# A nanobody on the helical face of a DUF429 protein

The binder covers a largely helical surface of a bacterial DUF429 domain-containing protein, where alanines and leucines lie among a few polar and charged side chains. The binder is a nanobody, whose three binding loops are called CDR1, CDR2 and CDR3.

Target sequence: MATARERTIRALAAAGRPSCVGIDLAGVERRETGVAVLVDGRLELLTSAGPDAEILALATLAGPGGTVAINSPLTRPLGRCCLEDDCPCRDDPGTRSRQLERELARMRVPALATALLKVLARRGERIATAMRGAGIEPIEVYPYATLRLLGLPTAGKKTADGRRRIRRALKPLVPGLDRQHASEHRLDAIVCAYTAQLWREGRARAVGVPEEGLMIIPAATDLVPESKRRG

Starting nanobody: QVQLQESGGGLVQAGGSLRLSCAASGSISNIFLTGWYRQAPGKQRELLASINILGIPLYADSVKDRFTISRDNAKNTVYLQINSLKPEDTAVYYCNSLKFDGSGETIHYWGQGTQVTVSS

Predicted starting complex, target first:
């Protein structure tokens, strides 16, 4: 007997509708990678994956014209051939971060430099390379940036109360959410998929430079200013 | 090290059907995609269908109404059901499996091929 998960995956694949697939990538296969699929803005699949092969297979659910969004660095800072502190290919005391990360900092959205996320970033590059080999061009997203720039709760994802607050805030944006249990990784996957949806709808923009890598964030017209409590 | 063994080819009359099998052995745990290709004399090898670890199939437009790919995980075998065969389907049919190396690049493994000949 096919499981509910297997039946859902089979139905989504058969329908072939352009979809948004969000992936909250873990640094290693033994840890939870969250995966979410939105079809016409509705959450149709919320699951977890471990192996690279499983993640790649789930990514194909985006279908022709769909979008895959991944929470992981997918590129390196220019001037590096590796992410080690003593990288021999650095030709300059260049940064440990990419321009996109510095742009986020100027927007008051803290992001760790790519070189500080070595294990995740190596896996992200490997996954992106594999996806491109299968004809999928993923976009890089950052769920924290999306939530913060939209003025949504970001705190406490490791607690049930914090996850509940985030889930409640996402509910009006992502129909179908209430019927599913969500770990922090699955919640982040939903935010990744939602960012892909914003991108497809022309409601997102890129930060960084193409030759180094781009990250997709909500467009300025959807932002809630920190000074909204402005007198 | 992956070994692929194709079977099920042969001579068949037009309008007939065949079921091709691709049995995989060796270090198969990291295979993420298995597909069927064919190559007619003087032609380039073409992809017909593929199936991934979750059982999601993909078909070339030219065959999607006549060919069905499926997998049996217990037997580590991928099947290609080919129906309504035409003389133009005459070719050597190859199984191919893709596996990741350590950098995310793909490694291709090919079977030896099985001949399908469709007579009028």
């Amino acid at each position: 007997m096919a499981t509910a998960r297997e039946r859902t995956i089979r139905a989504l694949a058969a329908a072939g509708r352009p979809s948004c697939v969000g992936i909250d990538l873990a640094g290693v296969e033994r840890r939870e990678t969250g995966v979410a699929v939105l079809v016409d803005g509705r959450l149709e699949l919320l699951t977890s994956a471990g192996p690279d092969a499983e993640i790649l297979a789930l990514a194909t659910l985006a279908g022709p014209g769909g979008t895959v969004a991944i929470n992981s660095p997918l590129t390196r800072p220019l001037g590096r051939c590796c992410l080690e502190d003593d990288c021999p290919c650095r030709d300059d005391p260049g940064t440990r971060s990419r321009q996109l990360e510095r742009e986020l900092a100027r927007m008051r959205v803290p992001a760790l430099a790519t070189a500080l996320l070595k294990v995740l970033a190596r896996r992200g590059e490997r996954i992106a390379t594999a996806m491109r080999g299968a004809g999928i061009e993923p976009i890089e997203v950052y769920p924290y940036a999306t939530l913060r720039l939209l003025g949504l709760p970001t705190a406490g994802k490791k607690t049930a109360d914090g996850r509940r607050r985030i889930r409640r805030a996402l509910k009006p944006l992502v129909p179908g959410l209430d019927r599913q249990h969500a770990s922090e990784h699955r919640l982040d996957a939903i935010v990744c998929a939602y960012t892909a949806q914003l991108w497809r709808e022309g409601r997102a923009r890129a930060v960084g430079v193409p030759e180094e890598g781009l990250m997709i964030i909500p467009a300025a017209t959807d932002l809630v200013p920190e000074s909204k409590r402005r007198g | 090290q992956v070994q692929l063994q194709e079977s099920g080819g042969g001579l068949v009359q037009a309008g007939g059907s065949l079921r091709l099998s691709c049995a995989a052995s060796g270090s198969i745990s990291n295979i993420f995609l298995t597909g069927w290709y064919r190559q007619a004399p003087g032609k380039q090898r073409e992809l017909l269908a593929s199936i991934n670890i979750l059982g999601i199939p993909l078909y070339a437009d030219s065959v999607k109404d006549r060919f069905t790919i499926s997998r049996d995980n217990a037997k580590n075998t991928v099947y290609l059901q080919i129906n309504s065969l035409k003389p133009e389907d005459t070719a050597v049919y190859y199984c191919n499996s893709l596996k990741f190396d350590g950098s995310g690049e793909t490694i291709h493994y090919w079977g030896q091929g099985t001949q399908v000949t469709v007579s009028s």

Residues are numbered sequentially along each chain, without an antibody numbering scheme. All structures and binding outcomes here are computed predictions, with no experiment behind them. Each mutant is made from the baseline, the best design so far, and compared with it. Mutations are always in the binder, and target residues are labelled as such.

## The loops across the helices

Q: The first mutant combines I28T and L33M in CDR1 with F100L and E105N in CDR3. F100 rests on target D52, A53, L56 and A130, E105 grazes target T129, and I28 and L33 make no lasting contact. Would I regret ordering it?

A: No, predicted binding improves, and it becomes the baseline. L100 keeps target D52, L56 and A130, M33 brushes target T60, and T28 and N105 make no steady contact. Leucine may fit this patch more comfortably than a bulky ring, but no single mutation can be credited.

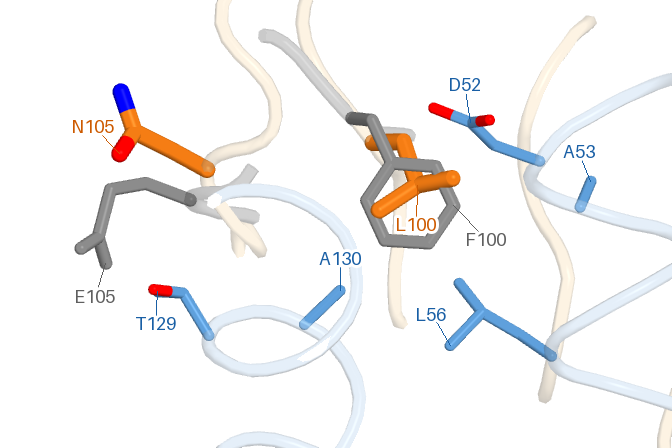
F100L and E105N near target D52, A53, L56, T129 and A130, with old side chains gray, new ones orange and target residues blue. Each close-up shows one of several predicted models, with close polar atoms joined by dashes; the text goes by what most predictions agree on, which may be fewer bonds.

Q: F32 in CDR1 lies against target A53 and L56, L54 in CDR2 against target A57 and L58, and G104 in CDR3 just reaches target R126 and A130. Is the binder improved by F32L, L54F and G104N?

A: It appears not; predicted binding is far worse, and the baseline stays. The mutant has no reliable modelled placement on the target. Removing one ring, adding another and replacing a flexible glycine could each spoil the fit.

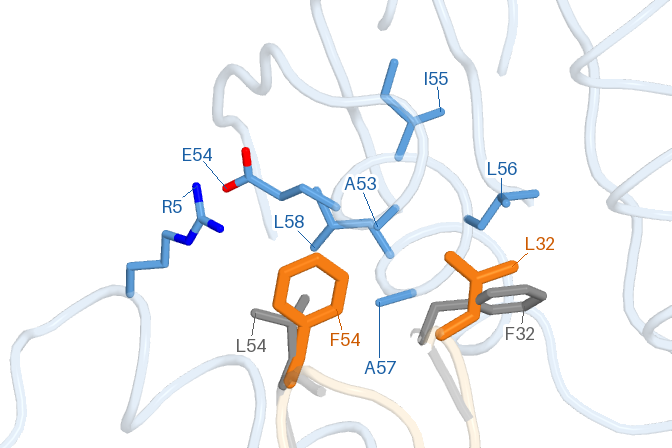
L54F and F32L, laid onto the earlier design's pose, near target A53, L56, A57 and L58.

Q: P57 in CDR2 has no stable contact with the target. Is P57I a neutral change?

A: No, it is predicted to be beneficial and is carried forward. I57 makes no steady contact either, but H108 in CDR3 gains a hydrogen bond to the backbone of target G133. Removing proline's backbone constraint may let the nanobody settle differently, so the effect is probably indirect.

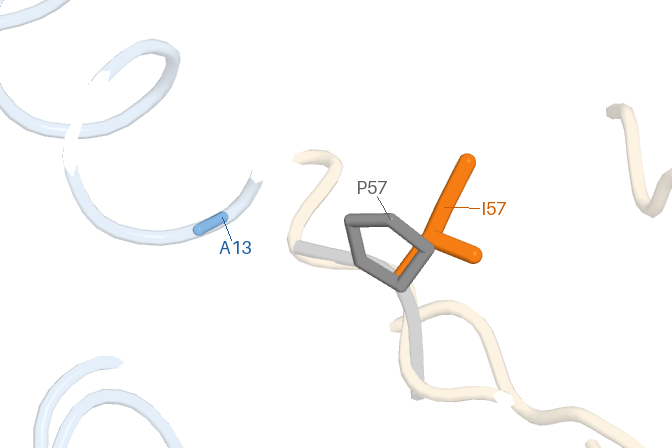
P57I beside target A13.

Q: In this baseline, F32 leans on target L56. Is F32M harmful or helpful to the complex?

A: Very harmful, by prediction: no convincing bound arrangement emerges, and F32 stays. Methionine is hydrophobic too, so the broad, rigid ring probably matters, either for covering the target or for supporting the loops. That would also fit the earlier mutant containing F32L.

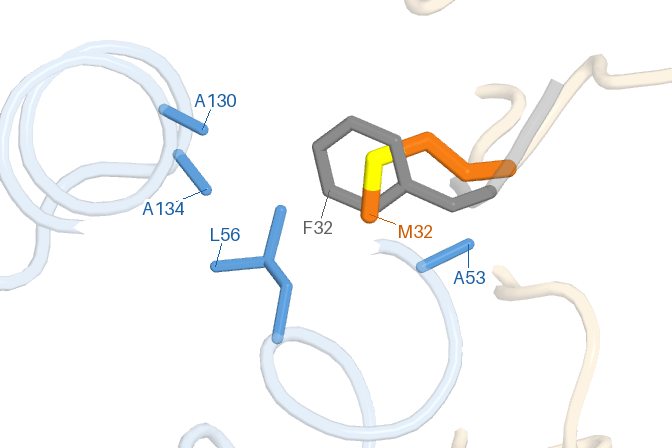
F32M near target A53, L56, A130 and A134.

## The edges of the contact patch

Q: The binder's L58, in CDR2, sits against target T60. Does the L58H mutant hold on more tightly?

A: Seemingly yes; its predicted grip improves, and it becomes the baseline. H58 forms a hydrogen bond to the backbone of target T60. Near the end of a helix, backbone carbonyls often lack partners, and histidine can probably satisfy one where leucine cannot.

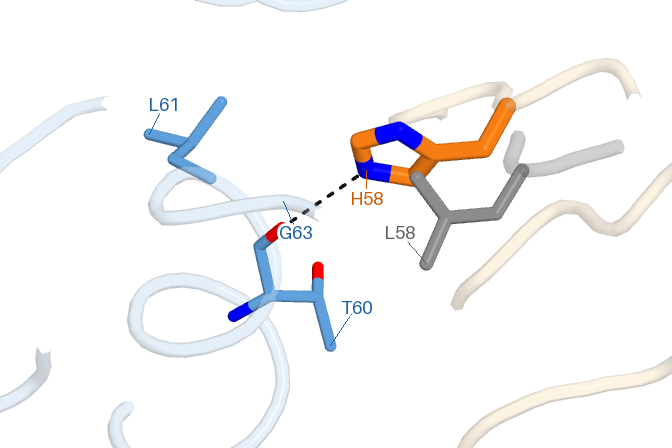
L58H near target T60, L61 and G63.

Q: T106 in CDR3 makes a hydrogen bond to the backbone of target A130 and touches target G133. Is T106V something I'd regret ordering?

A: Probably; predicted binding gets worse, so T106 stays in this baseline. V106 lies against target A130 and G133, but it has a methyl group where threonine has a hydroxyl. In this setting, the packing apparently does not make up for the lost hydrogen bond.

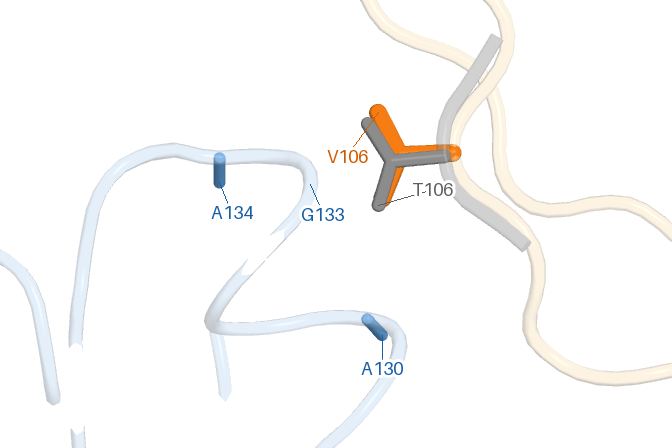
T106V near target A130, G133 and A134.

Q: I56 in CDR2 nestles among target I9, A13 and L61. M33 skims target T60, G104 skims target R126 and A130, and N105 skims target T129. Is the binder improved by M33Q, I56V, G104Q and N105Q?

A: It appears not; predicted binding worsens sharply, and the baseline stands. The shorter V56 keeps target A13 and L61 but loses target I9. Q104 rests on target R126, while Q33 and Q105 remain marginal. F32 gains contact with target A53, and I53 with target A57. A less well filled hydrophobic patch is one plausible cause, though the four mutations cannot be separated.

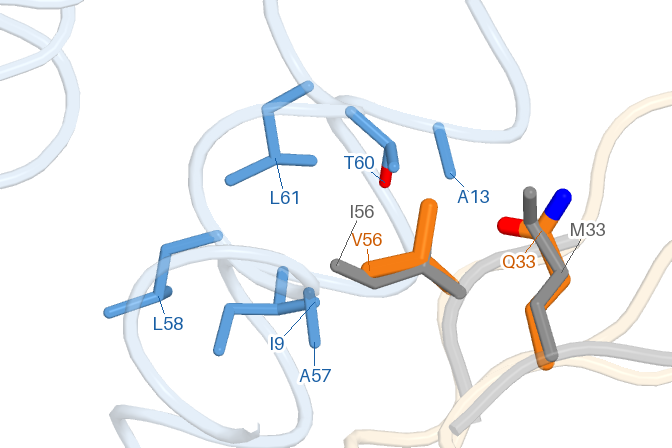
I56V and M33Q near target I9, A13, T60 and L61.

Q: N30 in CDR1 makes no sustained contact with the target. Is N30G neutral as far as binding goes?

A: Yes, it is predicted to be about neutral, and the baseline keeps N30. G30 also stays clear of the target, so the side chain probably contributes little here.

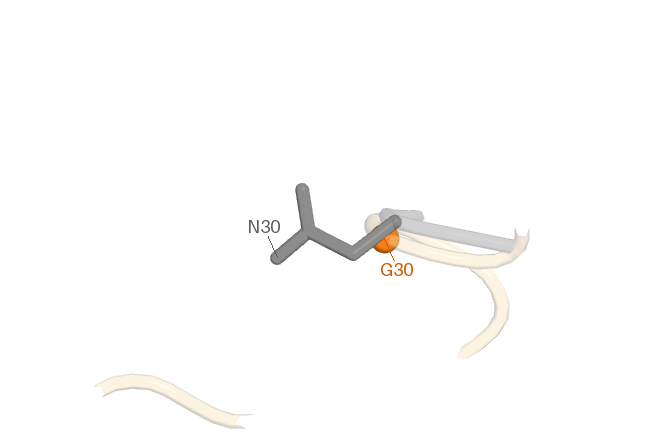
N30G, with no target residue close enough to be drawn.

## CDR2 and CDR3 along the helical face

Q: I53 in CDR2 contacts target A53, I56 contacts target I9, A13 and L61, and L100 contacts target D52, A53 and L56. T106 has its hydrogen bond to target A130 and touches target G133. Are I53T, I56T, L100G and T106V together harmful or helpful?

A: Strongly harmful in the prediction, which finds no dependable pose, so none is kept. Two isoleucines become smaller and more polar, and a leucine side chain disappears. Stripping so much hydrophobic surface at once is a likely explanation.

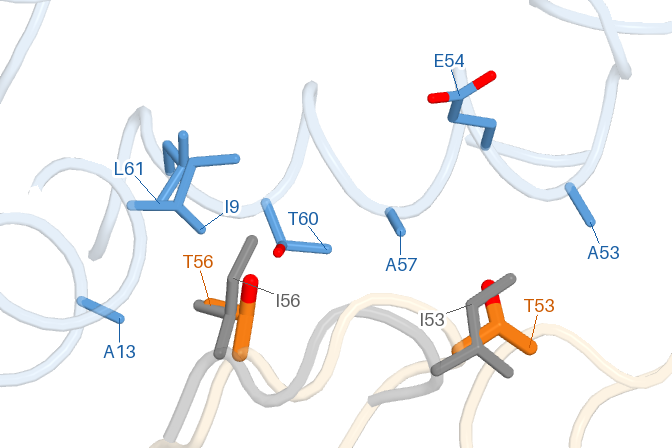
I56T and I53T near target I9, A13, A53, A57 and L61.

Q: Again starting from I53 against target A53, does the I53M mutant hold on more tightly?

A: Seemingly not; its predicted grip loosens greatly, and I53 stays. M53 touches target A53 and E54, but in CDR3, L98 loses target A134 and H108 loses its hydrogen bond to target G133. The longer side chain may shift the whole nanobody, costing contacts some distance away.

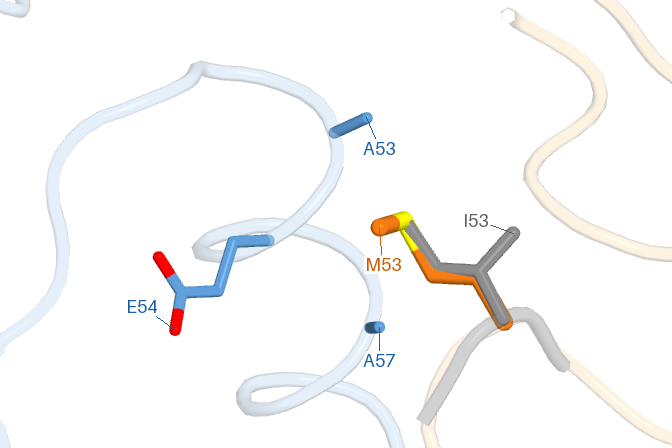
I53M near target A53, E54 and A57.

Q: G55 in CDR2 and D101 in CDR3 have no steady target contact, while T106 bonds to the backbone of target A130 and touches target G133. Would I regret ordering G55D, D101M and T106V together?

A: No, predicted binding improves, and all three enter the baseline. V106 sits on target A130 and G133 without the hydrogen bond, D55 and M101 make no lasting contact, and I56 loses target A13. These contacts do not explain the gain. Since T106V alone is unfavorable, one or both of its companions probably offset its cost or change how the loop accommodates it.

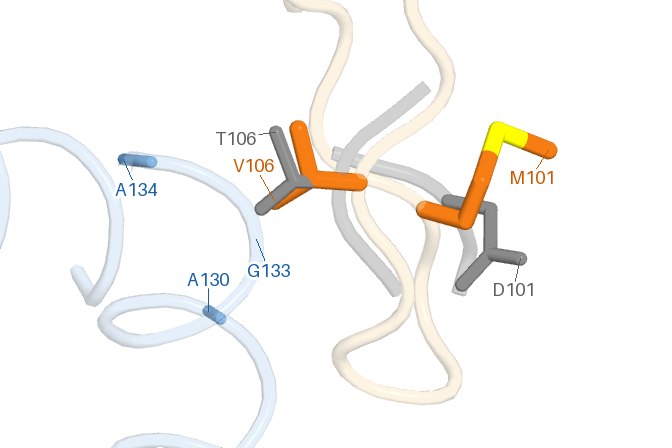
T106V and D101M near target A130, G133 and A134.

## The CDR3 tip and the middle of the face

Q: S103 in CDR3 only brushes target R126. Is the binder improved by S103G?

A: It appears not; predicted binding hardly changes, and S103 stays. G103 lightly touches target R126 and T129, suggesting that the serine hydroxyl adds little.

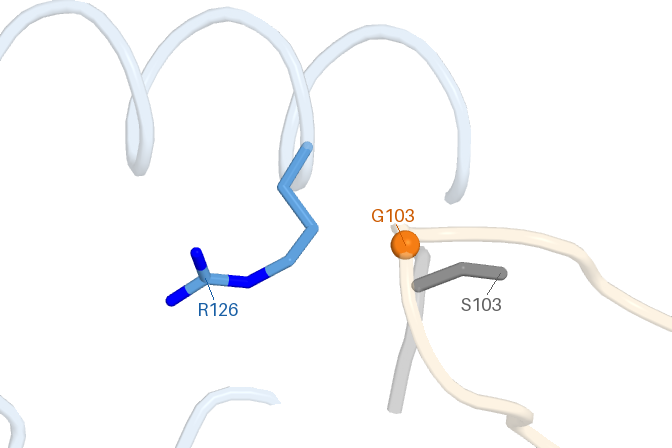
S103G beside target R126.

Q: I56 now contacts target I9 and L61, L100 rests on target D52, A53 and L56, and G102 in CDR3 grazes target R126. Is the combination of I56L, L100Y and G102N neutral?

A: No, it is predicted to be highly detrimental and is dropped. Yet L56 in the binder reaches target I9, A13 and L61, and Y100 hydrogen-bonds to target D52 while touching target L56 and A130. M33 settles against target T60, and N102 still grazes target R126. The contacts do not account for the decline, although the altered side-chain shapes may strain the fit.

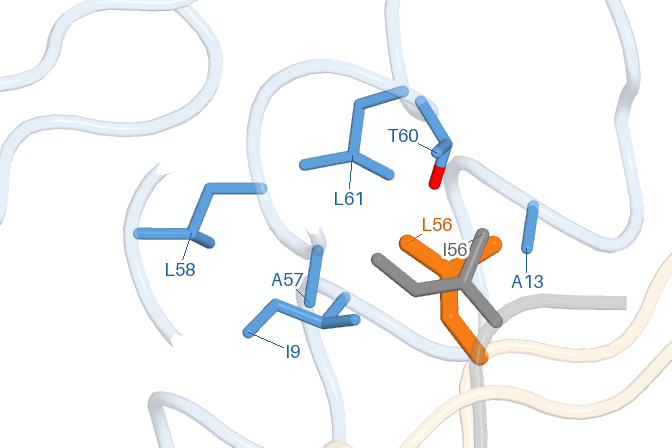
I56L near target I9, A13 and L61.

Q: G102 has only that glancing contact with target R126. Is G102S harmful or helpful?

A: Neither; it is roughly neutral in the prediction, and G102 stays. S102 makes the same faint contact, so the loop seems to have room for a small side chain.

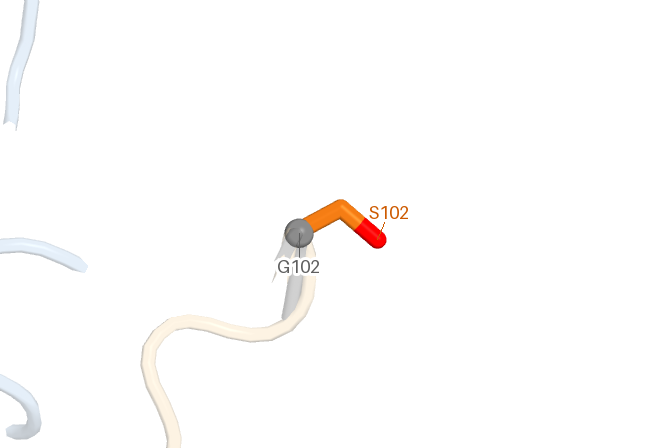
G102S, with no target residue near enough to appear.

Q: L100 lies across target D52, A53 and L56. Does the L100I mutant hold on more tightly?

A: Seemingly not; its predicted grip is much looser, and L100 stays. I100 touches the same three residues, but H108 loses its hydrogen bond to target G133. Isoleucine branches closer to the backbone than leucine, which may reshape CDR3 despite their equal size.

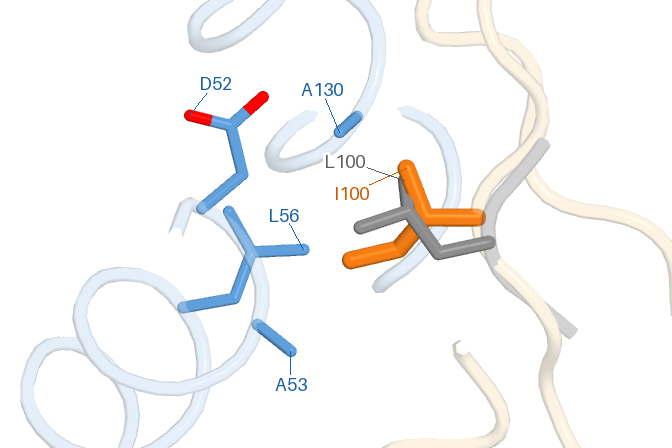
L100I near target D52, A53, L56 and A130.

Q: N52 in CDR2 rests on target A57 and forms hydrogen bonds to that residue's backbone and to target T60. Is N52Q something I'd regret ordering?

A: Probably; predicted binding gets far worse, and N52 stays. Q52 bonds to and rests on target T60 but loses target A57. L54 also loses target A57, H58 loses its bond to target T60, and L98 loses target A134. In exchange, D55 forms a salt bridge with target R10, I53 reaches target E54 and I56 regains target A13. One extra methylene probably pushes CDR2 out of position, and the new contacts do not compensate.

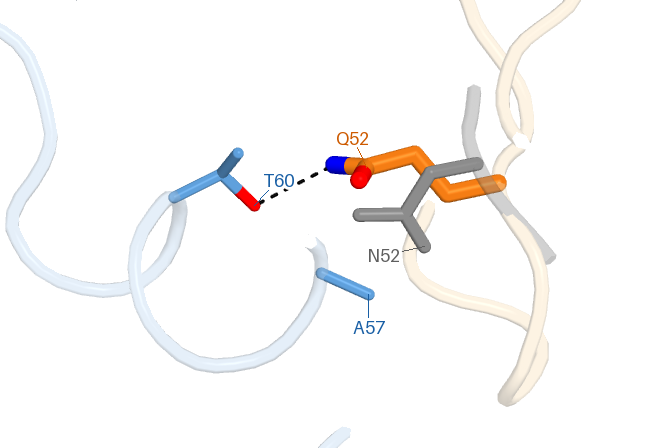
N52Q near target A57 and T60.

## The whole interface

The best design carries I28T, L33M, G55D, P57I, L58H, F100L, D101M, E105N and T106V. Its predicted binding is far better than that of the starting nanobody, and its interface is modelled with confidence.

Final nanobody: QVQLQESGGGLVQAGGSLRLSCAASGSTSNIFMTGWYRQAPGKQRELLASINILDIIHYADSVKDRFTISRDNAKNTVYLQINSLKPEDTAVYYCNSLKLMGSGNVIHYWGQGTQVTVSS

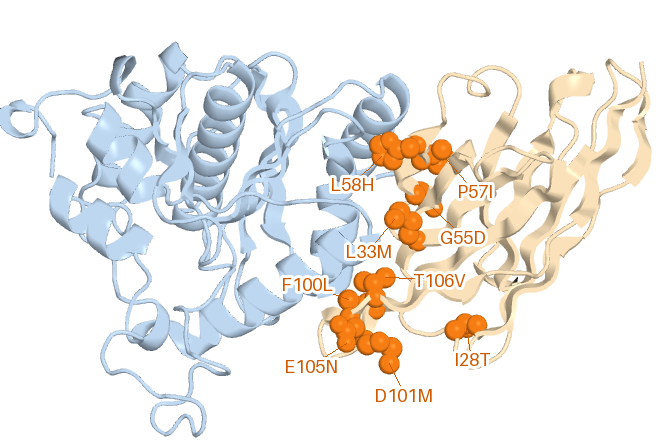
The final complex, with the target pale blue, the binder pale orange and side chains that differ from the start shown as orange spheres.

The predictions favor closely fitted hydrophobic side chains on this target: aromatic F32 on target L56 and A134, compact I53 on target A53, and L100 on target D52, A53 and L56. L54 on target A57 and L58, I56 on target I9 and L61, and L98 on target A134 complete the packing, though none is tested alone.

They also favor polar groups that reach the target's backbone. Short N52 bonds to the backbone of target A57 and also to target T60, H58 to the backbone of target T60, and H108 to that of target G133. G104 adds a backbone-to-backbone bond with target A130. Position 106 depends on context, with valine favored only alongside D55 and M101. Isoleucine is preferred to proline at 57, while positions 30, 102 and 103 tolerate the small changes tried.

The predictions argue against removing the ring at 32, lengthening the side chain at 52 or 53, moving the branch at 100, or stripping several hydrophobic contacts at once. On this face, they favor exact side-chain shape over similar chemistry or additional contacts.